User: The target is a DUF1488 domain-containing protein from Caulobacter.

Target sequence: MPKYAFRFDVGHRKFRALGTLVFRDDAEAIAAFAALDAEGMAAELWRPDRKRVLATKLANGTTIVVDQAKP

Starting nanobody, numbered sequentially: EVQLQASGGGFVQPGGSLRLSCAASGSTFSTKMIGWFRQAPGKEREFVSAIGGSGSGSSYYADSVKGRFTISRDNSKNTVYLQMNSLRAEDTATYYCAPFLVKLFSGDDKYWGQGTQVTVSS

Predicted complex (target, then binder):
């Protein structure tokens, strides 16, 4: 199963990760990330094996899925 | 403010199972994401599993435990459970639960409580 990380901006653009999570695919990971309550922190859904941010969460809780330019 | 108490640890042989409980004593348990973390002696605290509040339903697992551990919650009892199966020696640690995952990286020990010891050994 692919590996993912939730990374949180803990101030001054310094991100901390919870470690490595596994989901069936990007769609499941994005849904889980969207449901996450980051309590006012900006956050990113990171996929290490492809070095890509798949989604971001704004400090107000809004989740933005990053447009995949290529399949 | 919610206070969480982890319990259910013990001594078990490799391949065994344990069920941990995280009981809330306060406030808005059903709406809070609850996480399990663990720390072995001499190591940094690491994420194990988390479960979203009511309505979200999402469960989160660290790679090292996916397929072996199952997190669940019972809001009527204000309790989150961690069912740990197929235990291995590397699962030996003190296990903690907490209501907000990111605050746990701040270094503020007042959120962690005493935890519950899990020891997996022959």
């Amino acid at each position: 199963m692919p590996k993912y990380a939730f990374r949180f901006d803990v101030g001054h653009r310094k991100f901390r990760a919870l470690g490595t999570l596994v989901f069936r695919d990007d769609a499941e990971a994005i849904a889980a990330f969207a449901a996450l309550d980051a309590e006012g922190m900006a956050a990113e859904l990171w996929r290490p094996d492809r070095k890509r941010v798949l989604a971001t969460k704004l400090a107000n809780g809004t989740t933005i899925v990053v447009d995949q330019a290529k399949p | 403010e919610v206070q969480l108490q982890a319990s259910g640890g013990g001594f078990v042989q490799p391949g065994g199972s344990l069920r941990l409980s995280c009981a809330a004593s306060g406030s808005t348990f059903s709406t809070k994401m609850i996480g399990w973390f663990r720390q072995a002696p001499g190591k940094e605290r690491e994420f194990v599993s988390a479960i979203g509040g009511s309505g979200s339903g999402s469960s989160y697992y660290a790679d090292s435990v996916k397929g072996r551990f199952t997190i669940s919650r019972d809001n009527s009892k204000n309790t989150v459970y961690l069912q740990m199966n197929s235990l291995r020696a590397e699962d030996t640690a003190t296990y903690y639960c907490a209501p907000f995952l990111v605050k746990l990286f701040s270094g503020d020990d007042k959120y962690w409580g005493q935890g519950t010891q899990v020891t997996v050994s022959s």

Advisor: All structures and binding changes discussed here are computed predictions, with nothing measured in a lab.

User: What does F105L do to the starting nanobody?

Advisor: It is predicted to leave binding about the same. In CDR3, Phe105 rests against the target's Arg16, while the smaller leucine only grazes target Met41. The ring seems dispensable in this pose, and the starting design remains the reference.

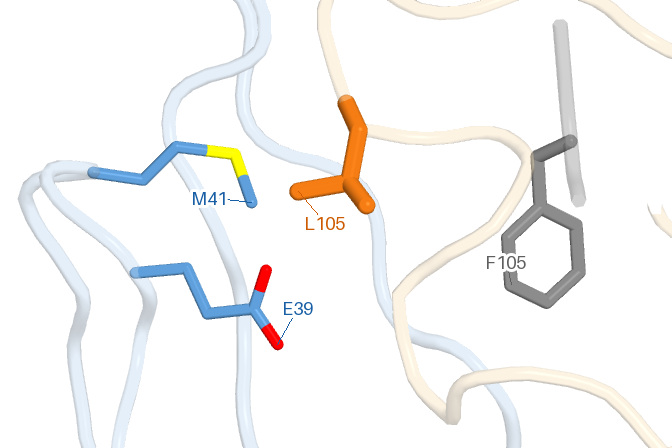
F105L near target Glu39 and Met41, with the old side chain gray, the new one orange and target residues blue. Here and below, any dashes link polar atoms that lie close in one sampled model; the discussion ignores those that don't recur across predictions.

User: What about F100V, also in CDR3?

Advisor: This candidate is predicted to bind more tightly and becomes the reference. Phe100 has no lasting target contact, whereas valine meets target Leu18. The binder's Met33 trades packing on target Leu36 for a backbone hydrogen bond to Glu39, and its Tyr60 loses hold of target Ala32. Less bulk may let the loop settle better.

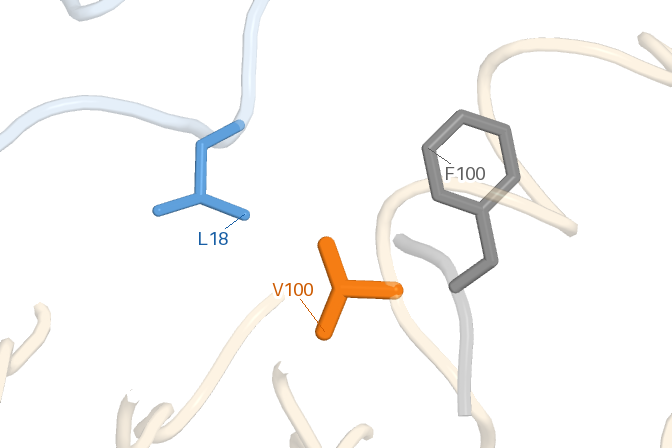
F100V beside target Leu18.

User: And L104S?

Advisor: Predicted binding is much weaker, so Leu104 stays. This CDR3 leucine lies against target Phe8, and with serine the model cannot place the binder reliably. Serine is probably too small to cover that nonpolar surface.

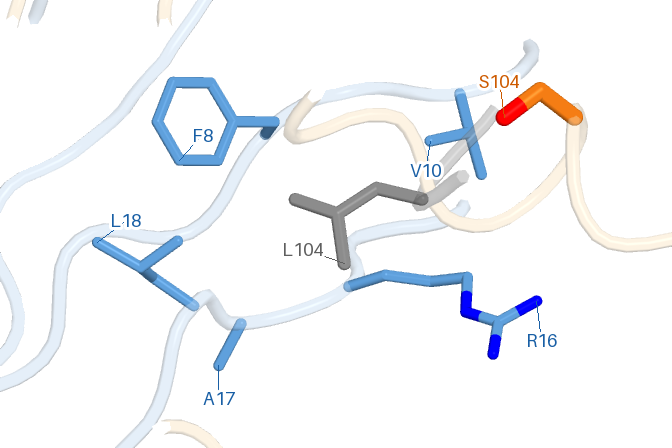
L104S overlaid on the reference pose, near target Phe8, Arg16 and Leu18.

User: How does L104I compare?

Advisor: No real change in binding is predicted, and the reference stands. Isoleucine keeps leucine's size and hydrophobicity, giving up the packing on target Phe8 but making a backbone hydrogen bond to Arg16.

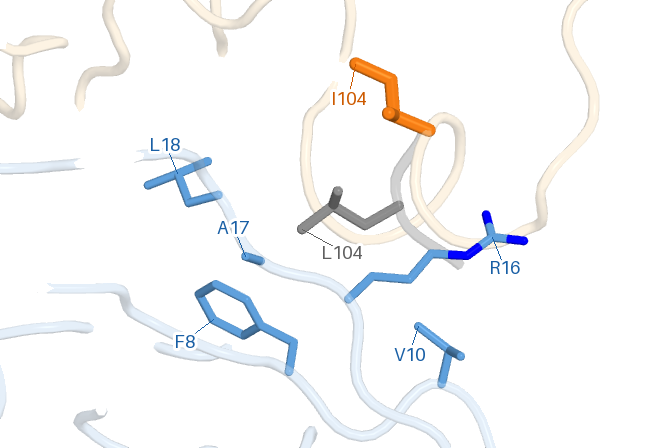
L104I near target Phe8, Arg16 and Leu18.

User: What happens with M33R+L101N?

Advisor: The pair is predicted to weaken binding and is dropped. In the reference, CDR1's Met33 makes a backbone hydrogen bond to target Glu39, and CDR3's Leu101 nestles against target Phe8, Ala38, Glu39 and Met41. The candidate has no dependable pose. Polar asparagine may suit that largely greasy patch poorly, but the arginine could also be responsible.

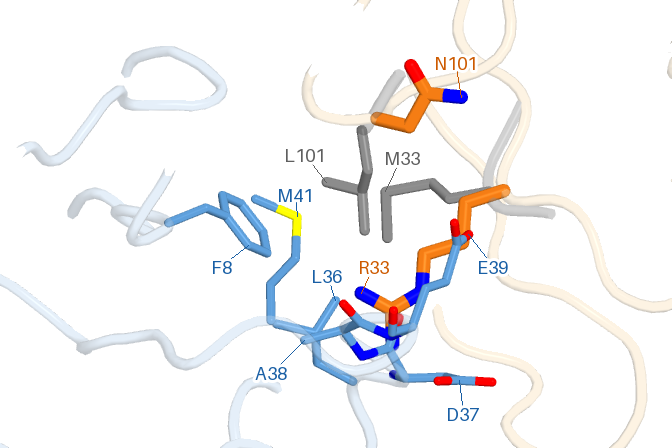
M33R+L101N overlaid on the reference pose, near target Phe8, Glu39 and Met41.

User: What about V100G+L104F?

Advisor: This candidate is predicted to bind much more tightly and takes over as the reference. The pose shifts: Gly100 gives up valine's contact with target Leu18 and just brushes Glu39, while residue 104 moves from target Phe8 to Leu18.

The binder's Met33 returns to target Leu36, losing its bond to Glu39, and Tyr60 regains its packing and hydrogen bond with target Ala32. Binder Leu101 stops packing on target Ala38 and Glu39. Glycine may make room for this arrangement while the ring covers Leu18, though the comparison cannot divide the credit.

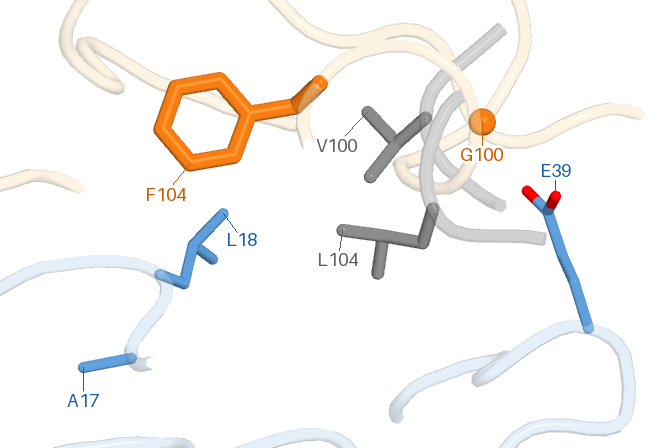
V100G+L104F near target Ala17, Leu18 and Glu39.

User: Does S58N in CDR2 matter?

Advisor: Predicted binding hardly moves, so it is not kept. Ser58 skims Ala35 on the target's helix. Asparagine also reaches target Ala31 and Ala32, but only lightly, and alanine side chains offer its amide no hydrogen-bonding partner.

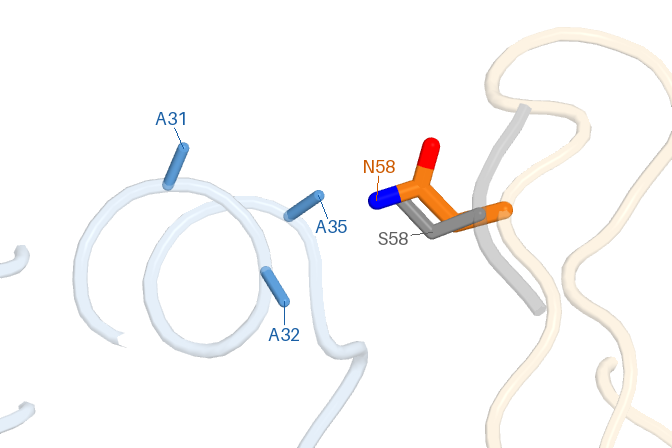
S58N beside target Ala31, Ala32 and Ala35.

User: And S58A+V102I?

Advisor: Together they are predicted to be neutral, leaving the reference in place. Ala58, like serine, only skims target Ala35. In CDR3, Ile102 keeps valine's packing on target Glu39 and Met41 and adds a backbone hydrogen bond to Glu39, while binder Met33 picks up target Asp37. The extra contacts bring no evident gain.

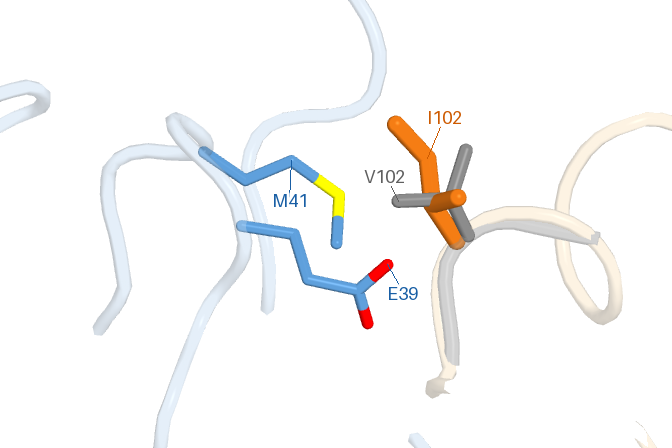
V102I beside target Glu39 and Met41.

User: What does G100L do?

Advisor: It is predicted to weaken binding sharply, so glycine stays. Where Gly100 merely brushes target Glu39, leucine presses on target Leu18. The binder's Leu101 then loses Leu18, and its Val102 no longer packs on Glu39. A side chain here appears to displace its neighbours, costing more than its own contact earns.

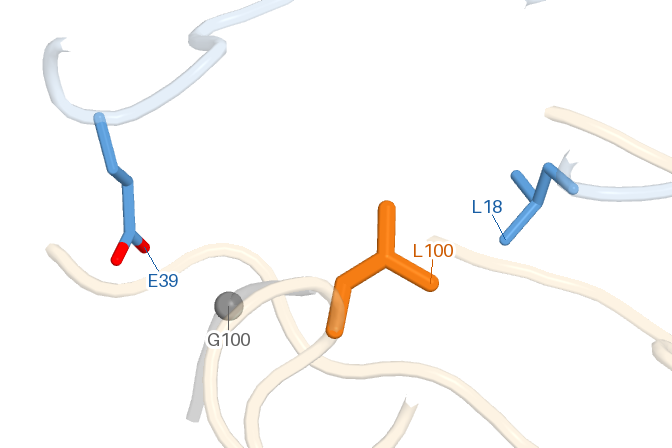
G100L near target Leu18 and Glu39.

User: How about L101H?

Advisor: The candidate is predicted to bind far more weakly and is set aside. Leu101 sits among target Phe8, Leu18 and Leu36, with a backbone hydrogen bond to Glu39. Histidine yields no trustworthy pose, suggesting that a polar ring fits this hydrophobic cluster badly.

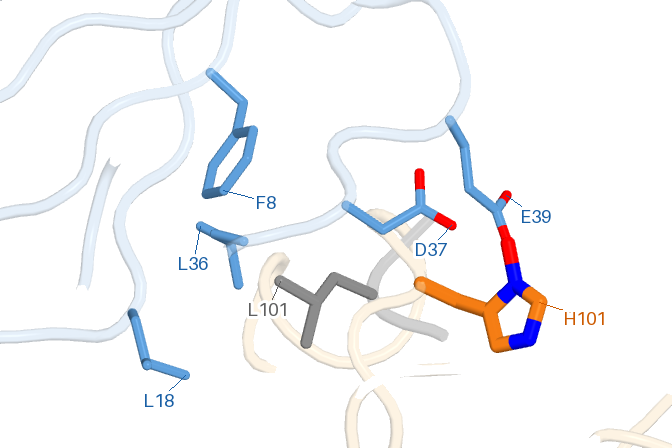
L101H near target Phe8, Leu18, Leu36 and Glu39.

User: And histidine at another position, F104H?

Advisor: Binding is predicted to stay roughly level, and Phe104 is retained. Histidine touches target Leu18 more lightly than phenylalanine does. A flat ring may be enough here, even a polar one.

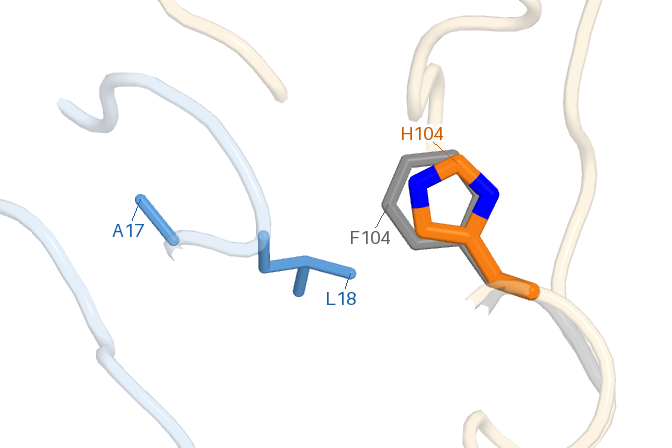
F104H beside target Ala17 and Leu18.

User: What about G100K+V102Y?

Advisor: Weaker binding is predicted, so neither carries forward. Lys100, like glycine, only brushes target Glu39, forming no salt bridge. Tyr102 keeps valine's contact with target Met41 but swaps packing on Glu39 for a backbone hydrogen bond. Bulk at 100 is a plausible cause, though tyrosine's share is unknown.

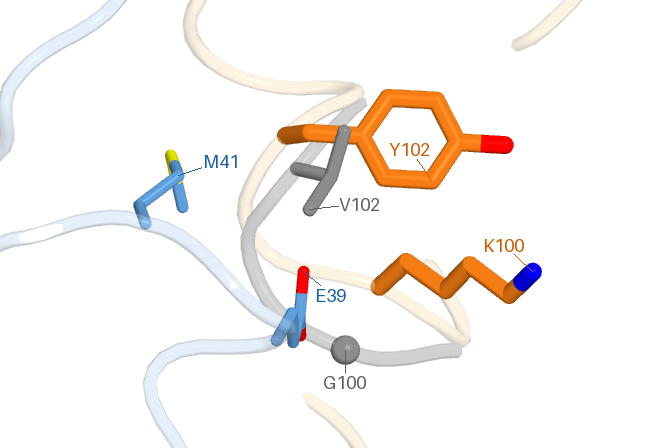
G100K+V102Y near target Glu39 and Met41.

User: Does K32R in CDR1 change anything?

Advisor: It makes little difference to predicted binding, and the reference holds. The binder's Lys32 has no persistent target contact. Arginine preserves the positive charge and reaches target Glu39, but only faintly.

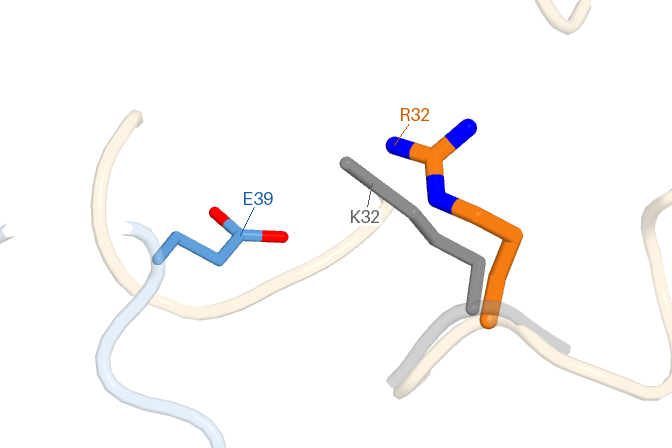
K32R near target Glu39.

User: And F105M?

Advisor: Predicted binding is essentially unchanged, so Phe105 stays. In the current pose it spans target Phe8, Val10, Arg16, Ala17, Leu18 and Met41. Methionine keeps all but Ala17 and adds a backbone hydrogen bond to Arg16, while binder Met33 gains target Asp37. A long, flexible nonpolar chain apparently substitutes for the ring.

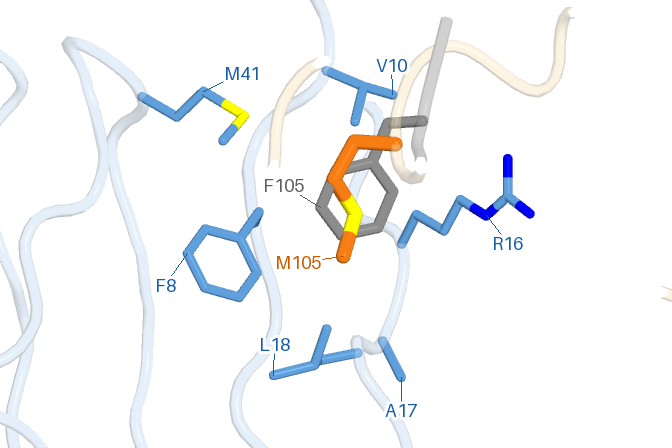
F105M among target Phe8, Val10, Arg16, Leu18 and Met41.

User: What comes of K32I+F104L?

Advisor: A large loss of binding is predicted, and the pair is discarded. The binder's residue 32 has no steady target contact either way. Leu104 only grazes target Leu18, where phenylalanine packs, and binder Tyr60 loses target Leu21. Losing the ring may matter, but histidine's equally light contact is tolerated, and an indirect effect of Ile32 remains possible.

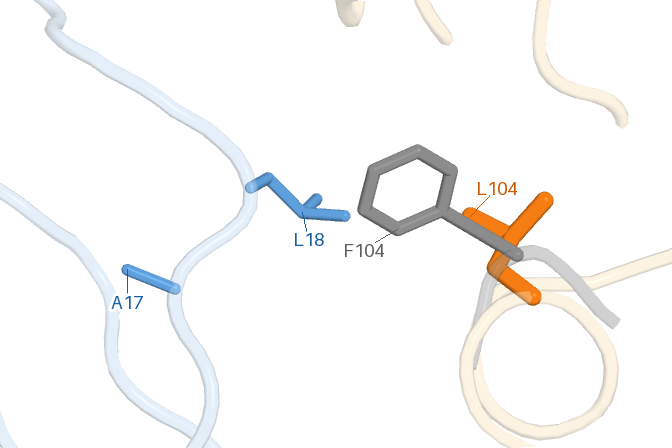
F104L beside target Ala17 and Leu18.

User: How does K32Y+G100N fare?

Advisor: It is predicted to bind much more weakly, so the reference is unchanged. Binder Tyr32, like lysine, finds no stable partner, while Asn100 leans on target Glu39, which glycine only brushes. These contacts do not explain the drop, though it fits a preference for glycine at 100, and tyrosine may contribute.

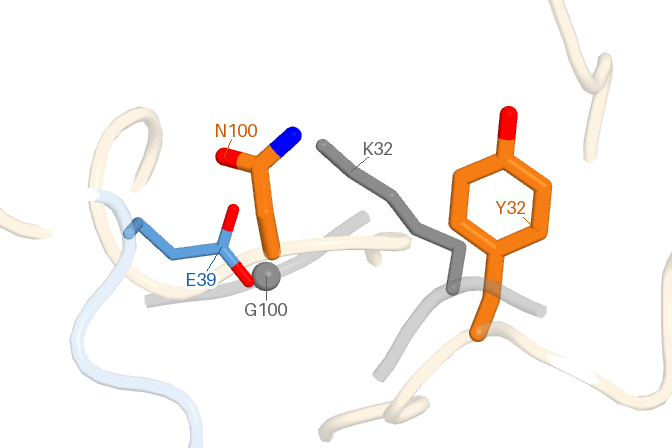
K32Y+G100N near target Glu39.

User: What about G100R+V102E?

Advisor: These mutations are predicted to weaken binding and are not adopted. Arg100 touches target Glu39 as faintly as glycine does. Glu102 makes a backbone hydrogen bond to Glu39, but loses valine's packing on Glu39 and Met41 and brings like charges together. Binder Leu101 gains packing on Glu39. Repulsion, bulk at 100 or both could explain the loss.

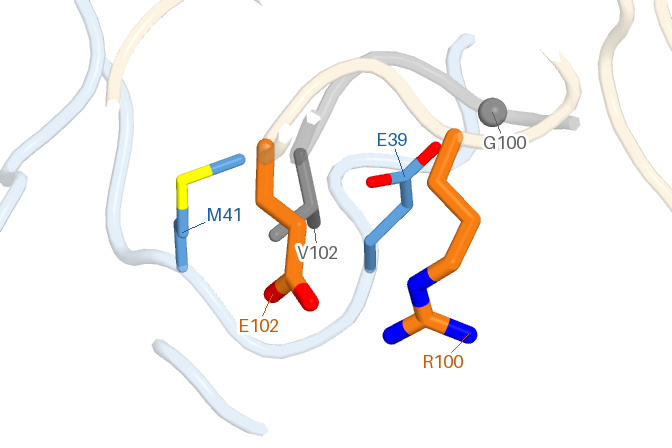
G100R+V102E near target Glu39 and Met41.

User: And S58V+V102R?

Advisor: Tighter binding is predicted, making this the new reference. Val58 sits against target Ala32 and Ala35, a nonpolar match where serine only skims Ala35. Arg102 keeps the contact with target Met41 and replaces packing on Glu39 with hydrogen bonds, through its own backbone and to that of Glu39. Its positive charge may suit this acidic loop, although no salt bridge appears. Either mutation or both could supply the gain.

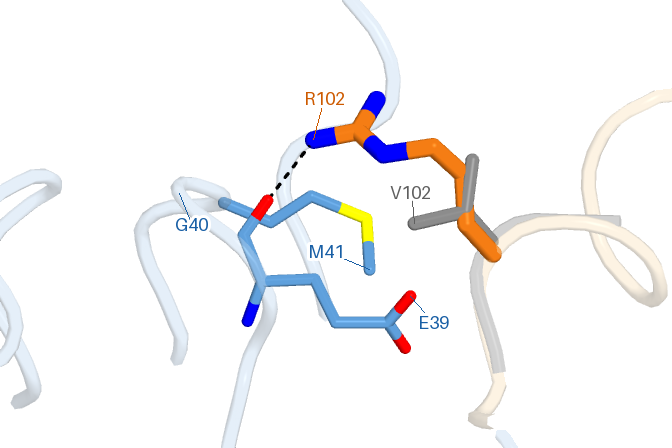
V102R beside target Glu39, Gly40 and Met41.

User: What does G100R+L101M do?

Advisor: The candidate is predicted to bind more weakly and is not kept. Arg100 again only brushes target Glu39. Met101 preserves leucine's contacts with target Phe8, Leu18 and Leu36 and its backbone hydrogen bond to Glu39, adding packing on Glu39. With those intact, suspicion falls on losing glycine, though neither mutation is tested alone.

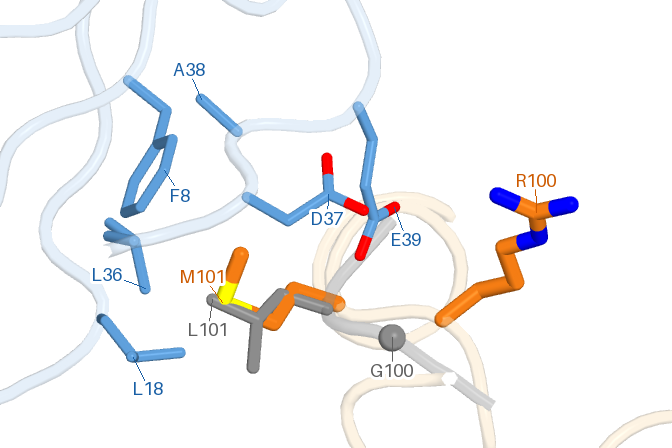
G100R+L101M near target Phe8, Leu18, Leu36 and Glu39.

User: Which design comes out best?

Advisor: The one carrying S58V+F100G+V102R+L104F relative to the start. It is predicted to bind much more tightly than the starting nanobody, with a confidently modelled interface.

Final sequence: EVQLQASGGGFVQPGGSLRLSCAASGSTFSTKMIGWFRQAPGKEREFVSAIGGSGSGVSYYADSVKGRFTISRDNSKNTVYLQMNSLRAEDTATYYCAPGLRKFFSGDDKYWGQGTQVTVSS

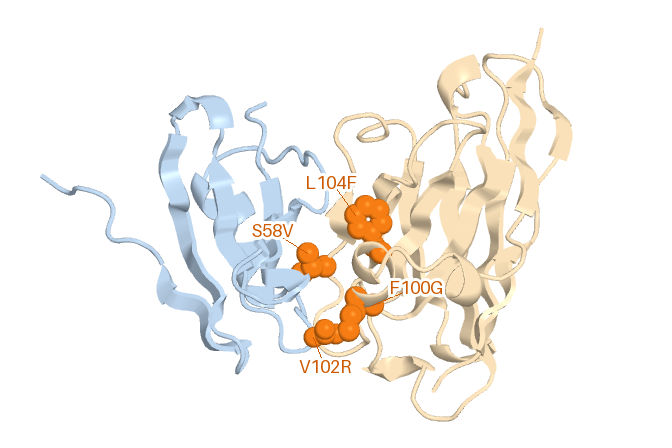
The final complex, with the target pale blue, the binder pale orange and side chains that differ from the start as orange spheres.

User: What does this target want from a binder?

Advisor: The predictions favor nonpolar coverage of the target's Phe8, Leu18, Leu36 and Met41, chiefly by CDR3. Binder position 101 suits leucine, set among the first three. Position 105 takes a large hydrophobic side chain, phenylalanine or methionine. Position 104 does well with a ring over Leu18, phenylalanine or histidine. Position 100 favors glycine, probably because it leaves its neighbours room.

At the edges, the favored pairing is valine at 58, against the target's helical alanines, with arginine at 102, hydrogen bonding to target Glu39. The framework contributes too, although no candidate mutates it. Its Phe47 meets target Leu18, and its Tyr60 packs on target Phe6, Leu21, Ala32 and Leu36, hydrogen bonding to the backbone of the last two. Its Asp63 forms a salt bridge with target Lys3 and a backbone hydrogen bond with Thr20.

The predictions argue against bulk at 100, polar residues at 101 and serine at 104. Less certainly, since the evidence comes from paired mutations, they disfavor a negative charge at 102 beside target Glu39 and the loss of the positive charge at binder position 32.